The target is a DUF982 domain-containing protein from Labrys.

Target sequence: MHVHIWSSPVRLKNGAGQPRIIATTEEAANFLLLNWPIETGEKFVEARRACLDVVNGIRPPDDARQAFIDACEEAGLSVVS

Starting nanobody binder, numbered sequentially along the chain: QVQLQESGGGLVQAGGSLRLSCAAAGRTDSIILMGWFRQAPGKEREFVGTMWKKTGAIYYADSVKGRFIISRDNAKNTVYLQMNSLKPEDTAVYYCAAVAYTGGRYDVSKYWGQGTQVTVSS

Structure prediction before any mutation:
């Protein structure tokens, strides 16, 4: 199994509960492709594209990490680290 | 376009096991990932797990880690959900999902099956 692991995880605030931890491109893309709160915006589009490019070996995994952070901020999701 | 059909649901005692299947048809060569969601009465649809076709990466919701196992049969374009150590809170309609290319390398669409009921009795 070959996954696209990020240099460090992204932690999202999940209400009052424990943060959701996302450490790989495939995991981030699960949310972007299947269950994103508002499927619109420049950062959302770039994050989806970056994740697809990473999985296809075109871009380094941390490109998807940064794009995912930007999409979270655009959607109003709180990145805590 | 992709069509998904779930099967394998039913009634089972707590502690028991069931295996769900999701068969894909149509343009199955375009599928990027397949996965499972579930929806209990009065609750929002909840992520259960996914498998990425190209990398084989598998992800689970925390509530099912260690109890549920996703596997595939590439020759049959089928993804399975082996559900072990079932609890009453696992009772839900289970939906298969897929994401597939519909055009260029960034054009993707989501597809859902009609769902299969899993009921876990105490």
């Amino acid at each position: 199994m070959h996954v696209h692991i990020w240099s460090s995880p992204v932690r999202l605030k999940n209400g009052a509960g424990q943060p959701r931890i996302i450490a790989t491109t495939e995991e981030a893309a699960n949310f972007l492709l299947l269950n994103w709160p508002i499927e619109t915006g420049e950062k959302f589009v770039e994050a989806r594209r970056a994740c697809l490019d990473v999985v296809n070996g075109i871009r380094p995994p941390d490109d998807a990490r940064q794009a995912f952070i930007d999409a979270c901020e655009e959607a109003g999701l709180s990145v805590v680290s | 376009q992709v069509q998904l059909q779930e099967s394998g649901g039913g009634l089972v005692q707590a502690g028991g096991s069931l295996r769900l299947s999701c068969a894909a048809a149509g343009r199955t060569d375009s599928i990027i990932l397949m996965g499972w969601f579930r929806q209990a009465p009065g609750k929002e649809r909840e992520f259960v797990g996914t498998m990425w076709k190209k990398t084989g990466a598998i992800y689970y919701a925390d509530s099912v880690k260690g109890r549920f196992i996703i596997s595939r049969d590439n020759a049959k374009n089928t993804v399975y959900l082996q559900m072990n150590s079932l609890k009453p809170e696992d009772t839900a309609v289970y939906y298969c999902a897929a994401v597939a290319y519909t055009g260029g390398r960034y054009d993707v669409s989501k597809y859902w099956g009609q769902g299969t009921q899993v009921t876990v009795s105490s």

Every effect described here rests on how a computer model rates a predicted interface, so structures and outcomes alike are computed, not measured.

What happens when the binder takes on Leu33Ile + Gly56Lys + Tyr106Asp + Lys110Met? The mutant is predicted to bind far worse than the starting design. In the binder's CDR3, Tyr106 lies against the target's Arg49 and Asp53 and hydrogen-bonds to the latter, whereas Asp106 offers only a salt bridge to Arg49. Binder Ile33 gives up leucine's packing against target Leu34, Met110 loses lysine's salt bridge to target Glu39, and Lys56 merely grazes target Met1. No single edit can be blamed, and none is kept.

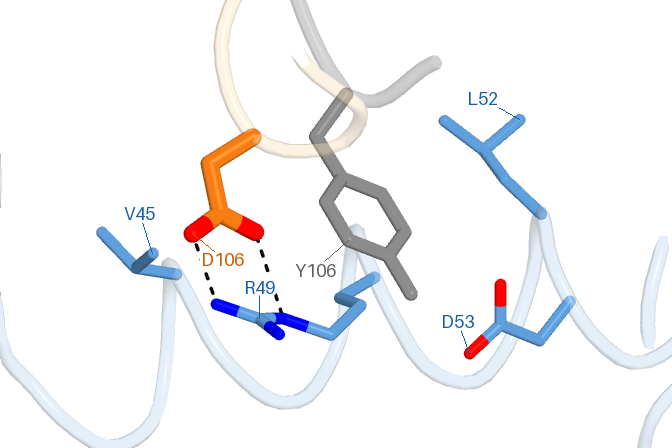
Tyr106Asp beside the target's Val45, Arg49, Leu52 and Asp53, with the old side chain in gray, the new one in orange and target residues in blue. Dashes in these pictures mark polar contacts in a single prediction; a bond that most other predictions lack is treated as absent in the text.

How does Tyr59Thr, in CDR2, fare? It is predicted to improve binding. The tyrosine hydrogen-bonds to the target's Thr24 and rests against Thr24, Glu26 and Glu27, while threonine touches only Glu27. The salt bridge from binder Lys110 to target Glu39 also disappears. These losses do not explain the gain, though a smaller side chain may sit more easily beside the glutamates. This mutant becomes the best design so far and the base for further edits.

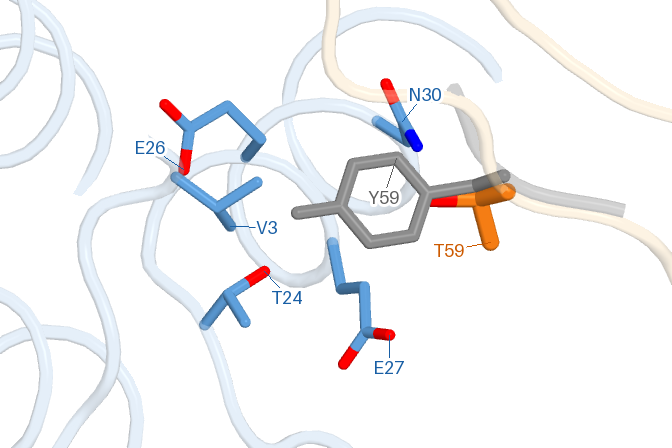
Tyr59Thr with the target's Thr24, Glu26 and Glu27.

What about Ile32Val + Trp52Arg + Tyr101Arg + Tyr106Phe? This mutant is expected to be a much weaker binder, and it cannot be placed reliably on the target. In the best design so far, binder Trp52 covers the target's Glu26, Ala29, Leu33 and Val55 and hydrogen-bonds to Asn30. Arginine is probably a poor substitute on that largely nonpolar patch. The edits also remove the hydroxyls of binder Tyr101 and Tyr106, which bond to target Asn56 and Asp53, so the cause remains open.

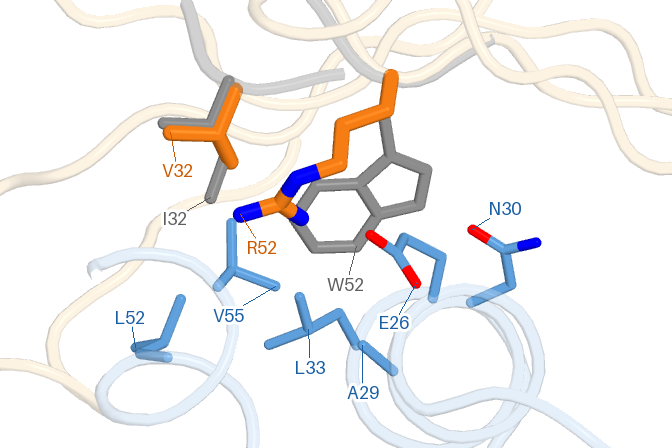
Trp52Arg + Ile32Val, laid onto the earlier design's pose, with the target's Glu26, Ala29, Asn30, Leu33, Leu52 and Val55.

What does Tyr106Gly do alone? It is predicted to impair binding severely. Glycine only brushes the target's Arg48 and Leu52, leaving nothing to replace the ring's packing or the hydrogen bond to Asp53. Binder Arg105 now pairs with target Asp53, and binder Ile32 and Trp52 settle against target Leu52, but these contacts evidently do not compensate. Binder Thr55 also loses its hydrogen bond to target Glu26, suggesting a shift across the interface.

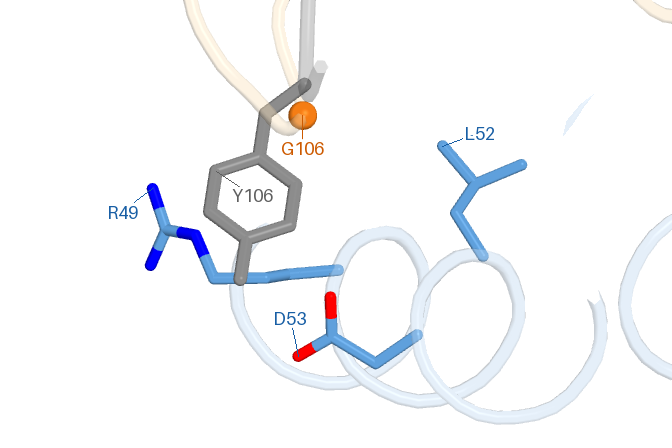
Tyr106Gly with the target's Arg49, Leu52 and Asp53.

And Leu33Asn, in CDR1? The mutant underperforms the best design so far in silico. The binder's leucine packs against the target's Leu34, and asparagine exchanges that contact for a hydrogen bond to target Asn30. The trade seems poor, perhaps because an amide already bonds well with water, whereas two leucines benefit from shielding each other.

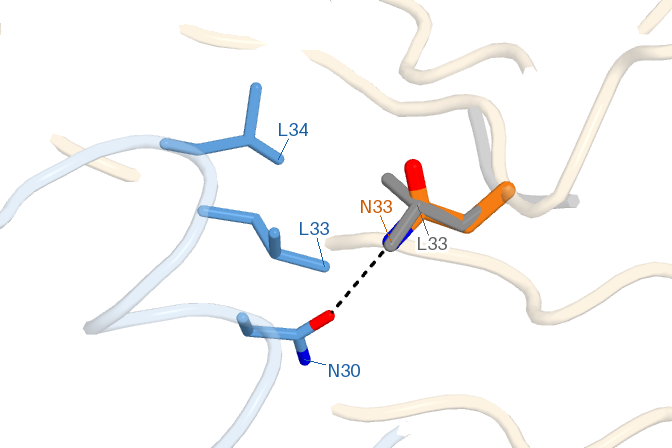
Leu33Asn in the binder, with the target's Asn30, Leu33 and Leu34.

Where does Ile32Leu + Thr59Tyr + Val99His + Arg105Pro lead? The combination is predicted to diminish binding sharply. Binder Leu32 sits more firmly on target Leu52, and the restored Tyr59 regains its bond to target Thr24, although threonine has already proved preferable in silico. In CDR3, His99 keeps valine's contacts with target Leu33 and Leu34 but brings polar atoms to them, while Pro105 hardly reaches the target. Binder Thr50 and Trp52 also lose packing on target Asn30 and Leu33, respectively. The edits' shares cannot be separated.

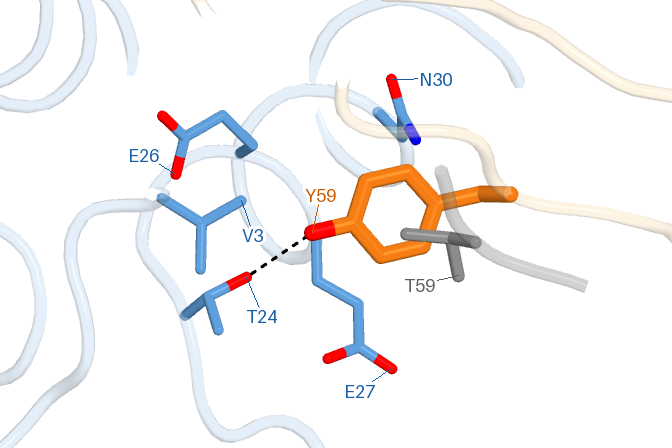
Thr59Tyr with the target's Thr24, Glu26 and Glu27.

What follows from Ile32Phe + Thr50Arg + Thr55Leu + Tyr101Arg? The mutant is predicted to bind much worse, with no trustworthy placement on the target. The binder's Thr50, Thr55 and Tyr101 hydrogen-bond to the target's Asn30, Glu26 and Asn56, respectively, and all are replaced at once. A long arginine might also crowd the space that Thr50 fills against Asn30, but that is conjecture.

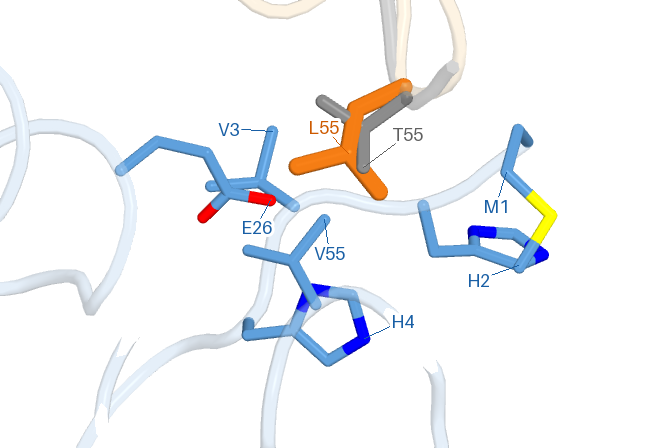
Thr55Leu, laid onto the earlier design's pose, with the target's Met1, His2, Val3, His4, Glu26 and Val55.

How does the binder respond to Tyr106Pro? A far weaker binder is expected. Proline makes no lasting contact with the target, so tyrosine's hold on Arg49 and Asp53 is gone. Framework residue Phe37 also leaves target Asn35, and binder Thr55 loses its bond to target Glu26. Since flexible glycine and rigid proline fare similarly, the missing tyrosine side chain is the simplest explanation.

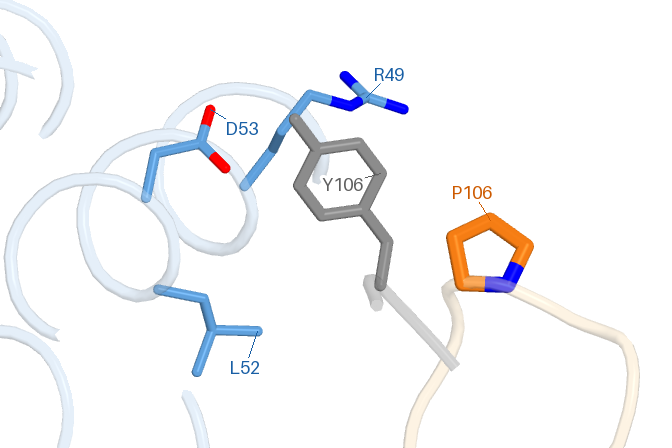
Tyr106Pro with the target's Arg49, Leu52 and Asp53.

What comes of Tyr101Leu + Arg105Tyr + Tyr106Gly + Lys110Leu, all in CDR3? Together they are predicted to impair binding greatly. Binder Leu101 cannot make tyrosine's hydrogen bond to target Asn56, and Leu110, like the lysine, only skims target Leu33 and Leu34. The new Tyr105 just grazes target Arg49, so it does not take over from its lost neighbor. Tyr106Gly carries a large predicted penalty by itself, which leaves the other edits hard to judge.

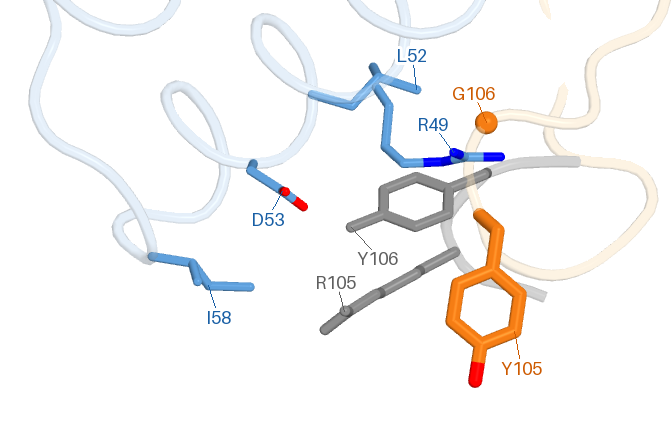
Tyr106Gly + Arg105Tyr with the target's Arg49, Leu52, Asp53 and Ile58.

What is the effect of Thr55Ile, in CDR2? Predicted binding is essentially unchanged. Isoleucine gives up the hydrogen bond to target Glu26 and instead packs against the target's Met1, Val3 and Glu26, while binder Ala57 loses its contact with Glu26. Gains and losses appear to cancel, so that hydrogen bond seems replaceable. The best design so far keeps Thr55.

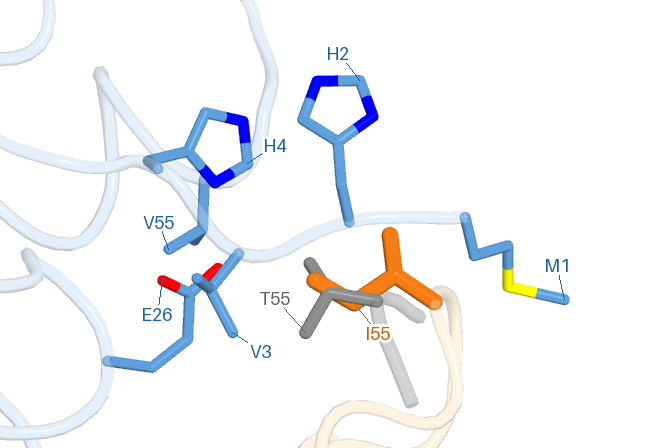
Thr55Ile with the target's Met1, Val3 and Glu26.

How does Tyr106Leu compare? It underperforms by a wide margin in silico. Leucine still leans on the target's Arg49 but neither packs against Asp53 nor bonds to it. Once more, binder Ile32 and Trp52 gain contact with target Leu52 as Thr55 loses its bond to target Glu26. Nonpolar bulk alone apparently cannot do tyrosine's job.

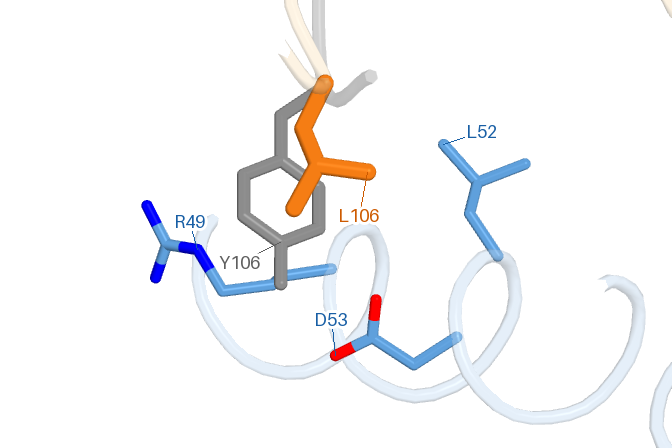
Tyr106Leu with the target's Arg49, Leu52 and Asp53.

What about Ile32Lys + Thr50Tyr + Thr59Asp + Arg105Lys? Binding is predicted to be far worse, and the mutant finds no convincing orientation. Binder Thr50 fits against target Asn30, where tyrosine may be too large. Binder Thr59 rests on target Glu27, which would tend to repel an aspartate. The residues replaced at binder positions 32 and 105 make only glancing contacts, but no edit is tested separately here.

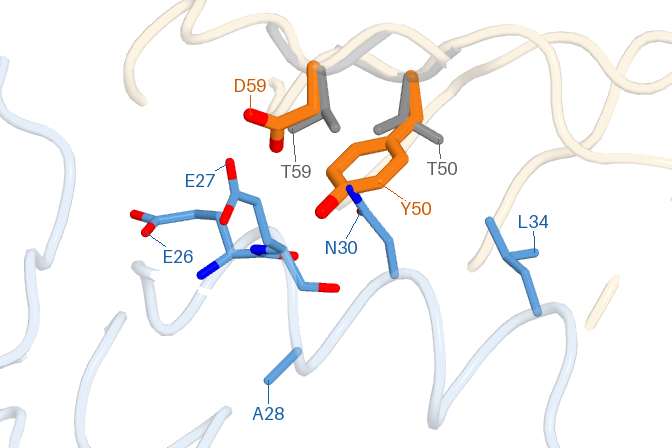
Thr50Tyr + Thr59Asp, laid onto the earlier design's pose, with the target's Glu26, Glu27, Asn30 and Leu34.

What does Ile32Lys + Thr55Ala + Ala57Leu + Tyr106Lys bring? It is predicted to diminish binding greatly and leaves the complex's arrangement uncertain. The binder's small Ala57 tucks against target Val3 and Glu26, where leucine might not fit, and Ala55 has no hydroxyl to offer Glu26. Lysine at binder position 106 could in principle pair with target Asp53, but would also approach the positive Arg49. Losing Tyr106 may be enough to account for the result.

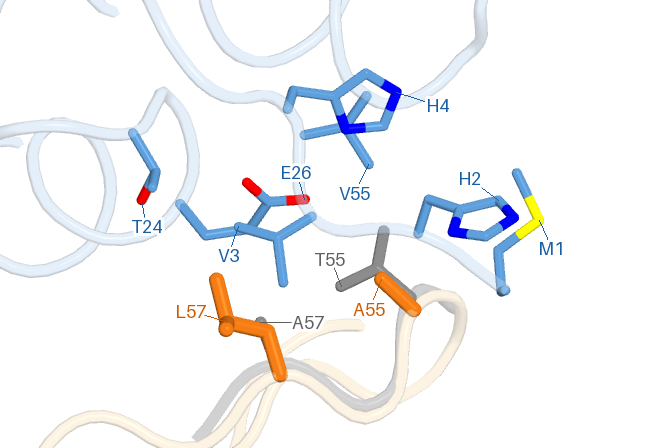
Ala57Leu + Thr55Ala, laid onto the earlier design's pose, with the target's Met1, Val3, Glu26 and Val55.

And Leu33Gln + Thr55Ser + Thr59Glu + Tyr106Glu? This mutant is expected to be a much weaker binder, and no dependable model of the complex emerges. Judging from the best design so far, the new glutamates at binder positions 59 and 106 would face like charges on the target's Glu27 and Asp53. Glutamine also replaces the binder leucine that packs against target Leu34. Any of these changes could contribute.

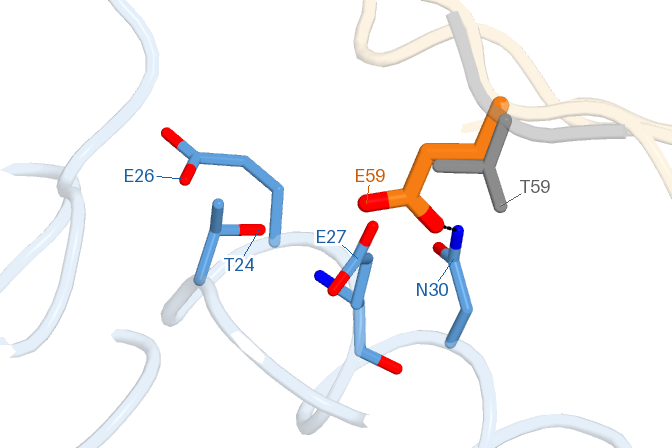
Thr59Glu with the target's Thr24, Glu26, Glu27 and Asn30.

What happens with Leu33Glu? It is predicted to impair binding severely. The glutamate abandons the target's Leu34 and only brushes Asn30. Binder Trp52 loses its hydrogen bond to that asparagine, and binder Phe37 no longer rests on target Asn35. The penalty exceeds that of Leu33Asn, plausibly because a charge is harder to accommodate beside leucines than a neutral amide.

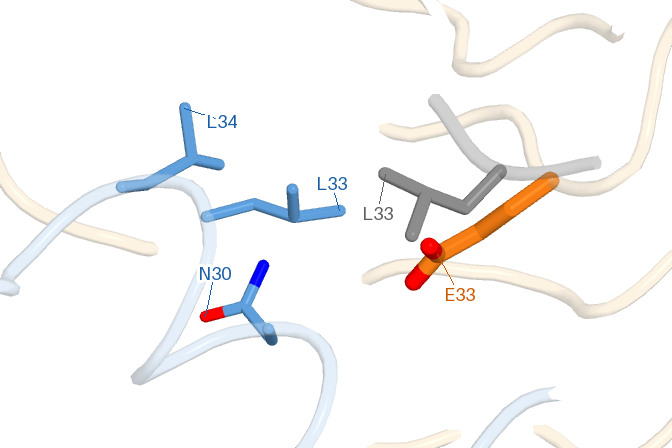
Leu33Glu in the binder, with the target's Asn30, Leu33 and Leu34.

How does Ile32Trp, in CDR1, turn out? The mutant is predicted to bind far worse. Isoleucine scarcely reaches the target's Leu52, whereas tryptophan spreads over Leu52, Val55 and Asn56. Yet the neighboring binder Leu33 comes away from target Leu34, and binder Thr55 loses its bond to target Glu26. The large ring seems to gain its contacts by displacing more useful ones.

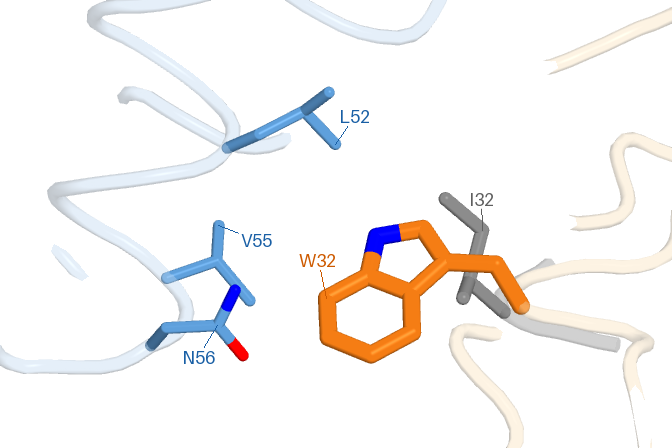
Ile32Trp with the target's Leu52, Val55 and Asn56.

What does Tyr106Thr do? It underperforms in silico, though less severely than glycine, proline or leucine here. Threonine packs against the target's Arg49, but its short side chain makes no hydrogen bond to Asp53. The contacts of binder Phe37 with target Asn35 and of binder Thr55 with target Glu26 weaken too, the former packing and the latter hydrogen bond both being lost. Why the penalty is milder is unclear from the contacts.

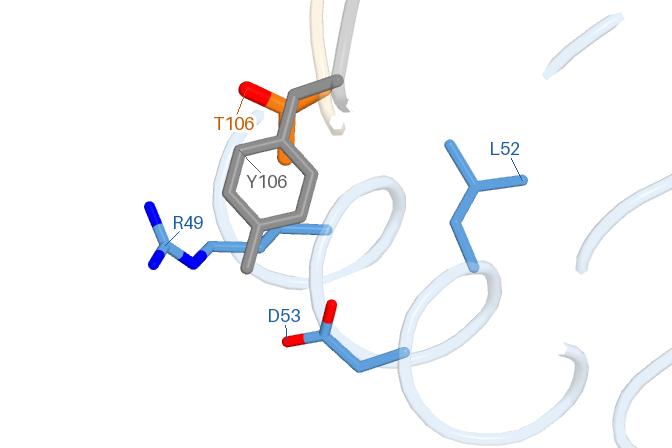
Tyr106Thr with the target's Arg49, Leu52 and Asp53.

What comes of Leu33Phe + Lys54Val + Thr59Asn + Lys110Arg? The combination is predicted to boost binding. Binder Phe33 extends leucine's contact with target Leu34 to cover target Asn30 and Leu33 as well, although binder Trp52 no longer touches the target's Leu33. Binder Asn59 keeps the packing on target Glu27 and adds a hydrogen bond, while Arg110 restores the salt bridge to target Glu39. Binder Val54 gives up lysine's bond to target Asn56. Elsewhere, binder Thr55 and Val108 gain packing on target Val55 and Leu52, respectively. The credit belongs to the set, and all four edits are kept.

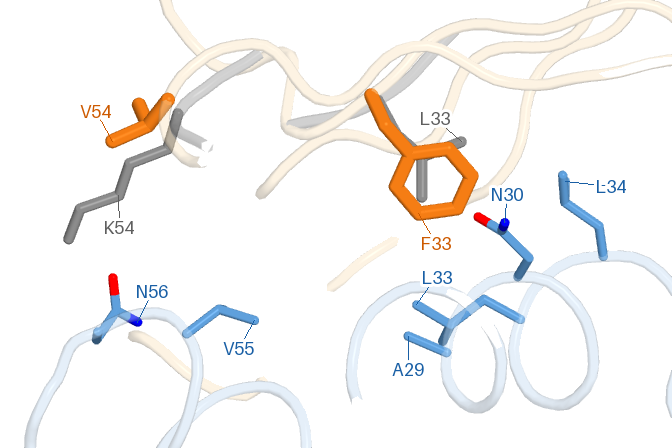
Leu33Phe + Lys54Val in the binder, with the target's Asn30, Leu33, Leu34 and Asn56.

This mutant is the best design overall. It differs from the start by Leu33Phe + Lys54Val + Tyr59Asn + Lys110Arg and is predicted to bind far better, with a confidently modelled interface.

Final sequence: QVQLQESGGGLVQAGGSLRLSCAAAGRTDSIIFMGWFRQAPGKEREFVGTMWKVTGAINYADSVKGRFIISRDNAKNTVYLQMNSLKPEDTAVYYCAAVAYTGGRYDVSRYWGQGTQVTVSS

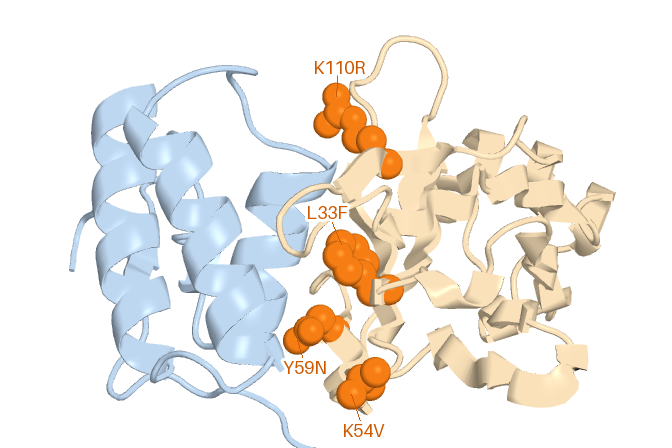
The whole final complex, with the target in pale blue, the binder in pale orange and side chains that differ from the start as orange spheres.

What, then, does this target want from a binder? The predictions favor nonpolar cover for its Leu33 and Leu34, supplied by binder Phe33 and Val99, with Phe37 and Ala97 also against Leu34. They most consistently favor Tyr106, whose ring and hydroxyl engage the target's Arg49, Leu52 and Asp53. The best design also retains Thr50 and Trp52 bonded to target Asn30, Tyr101 bonded to target Asn56 and a small Ala57 against target Val3, though none of these is tested alone. Binder position 59 appears to suit a compact, neutral polar residue beside target Glu27, position 55 accepts threonine or isoleucine, and Arg110 complements target Glu39. The predictions argue against replacing Tyr106, putting a polar or charged residue at binder position 33 or placing tryptophan at 32. Less certainly, they also discourage bulk at binder position 50 and an acidic side chain at 59.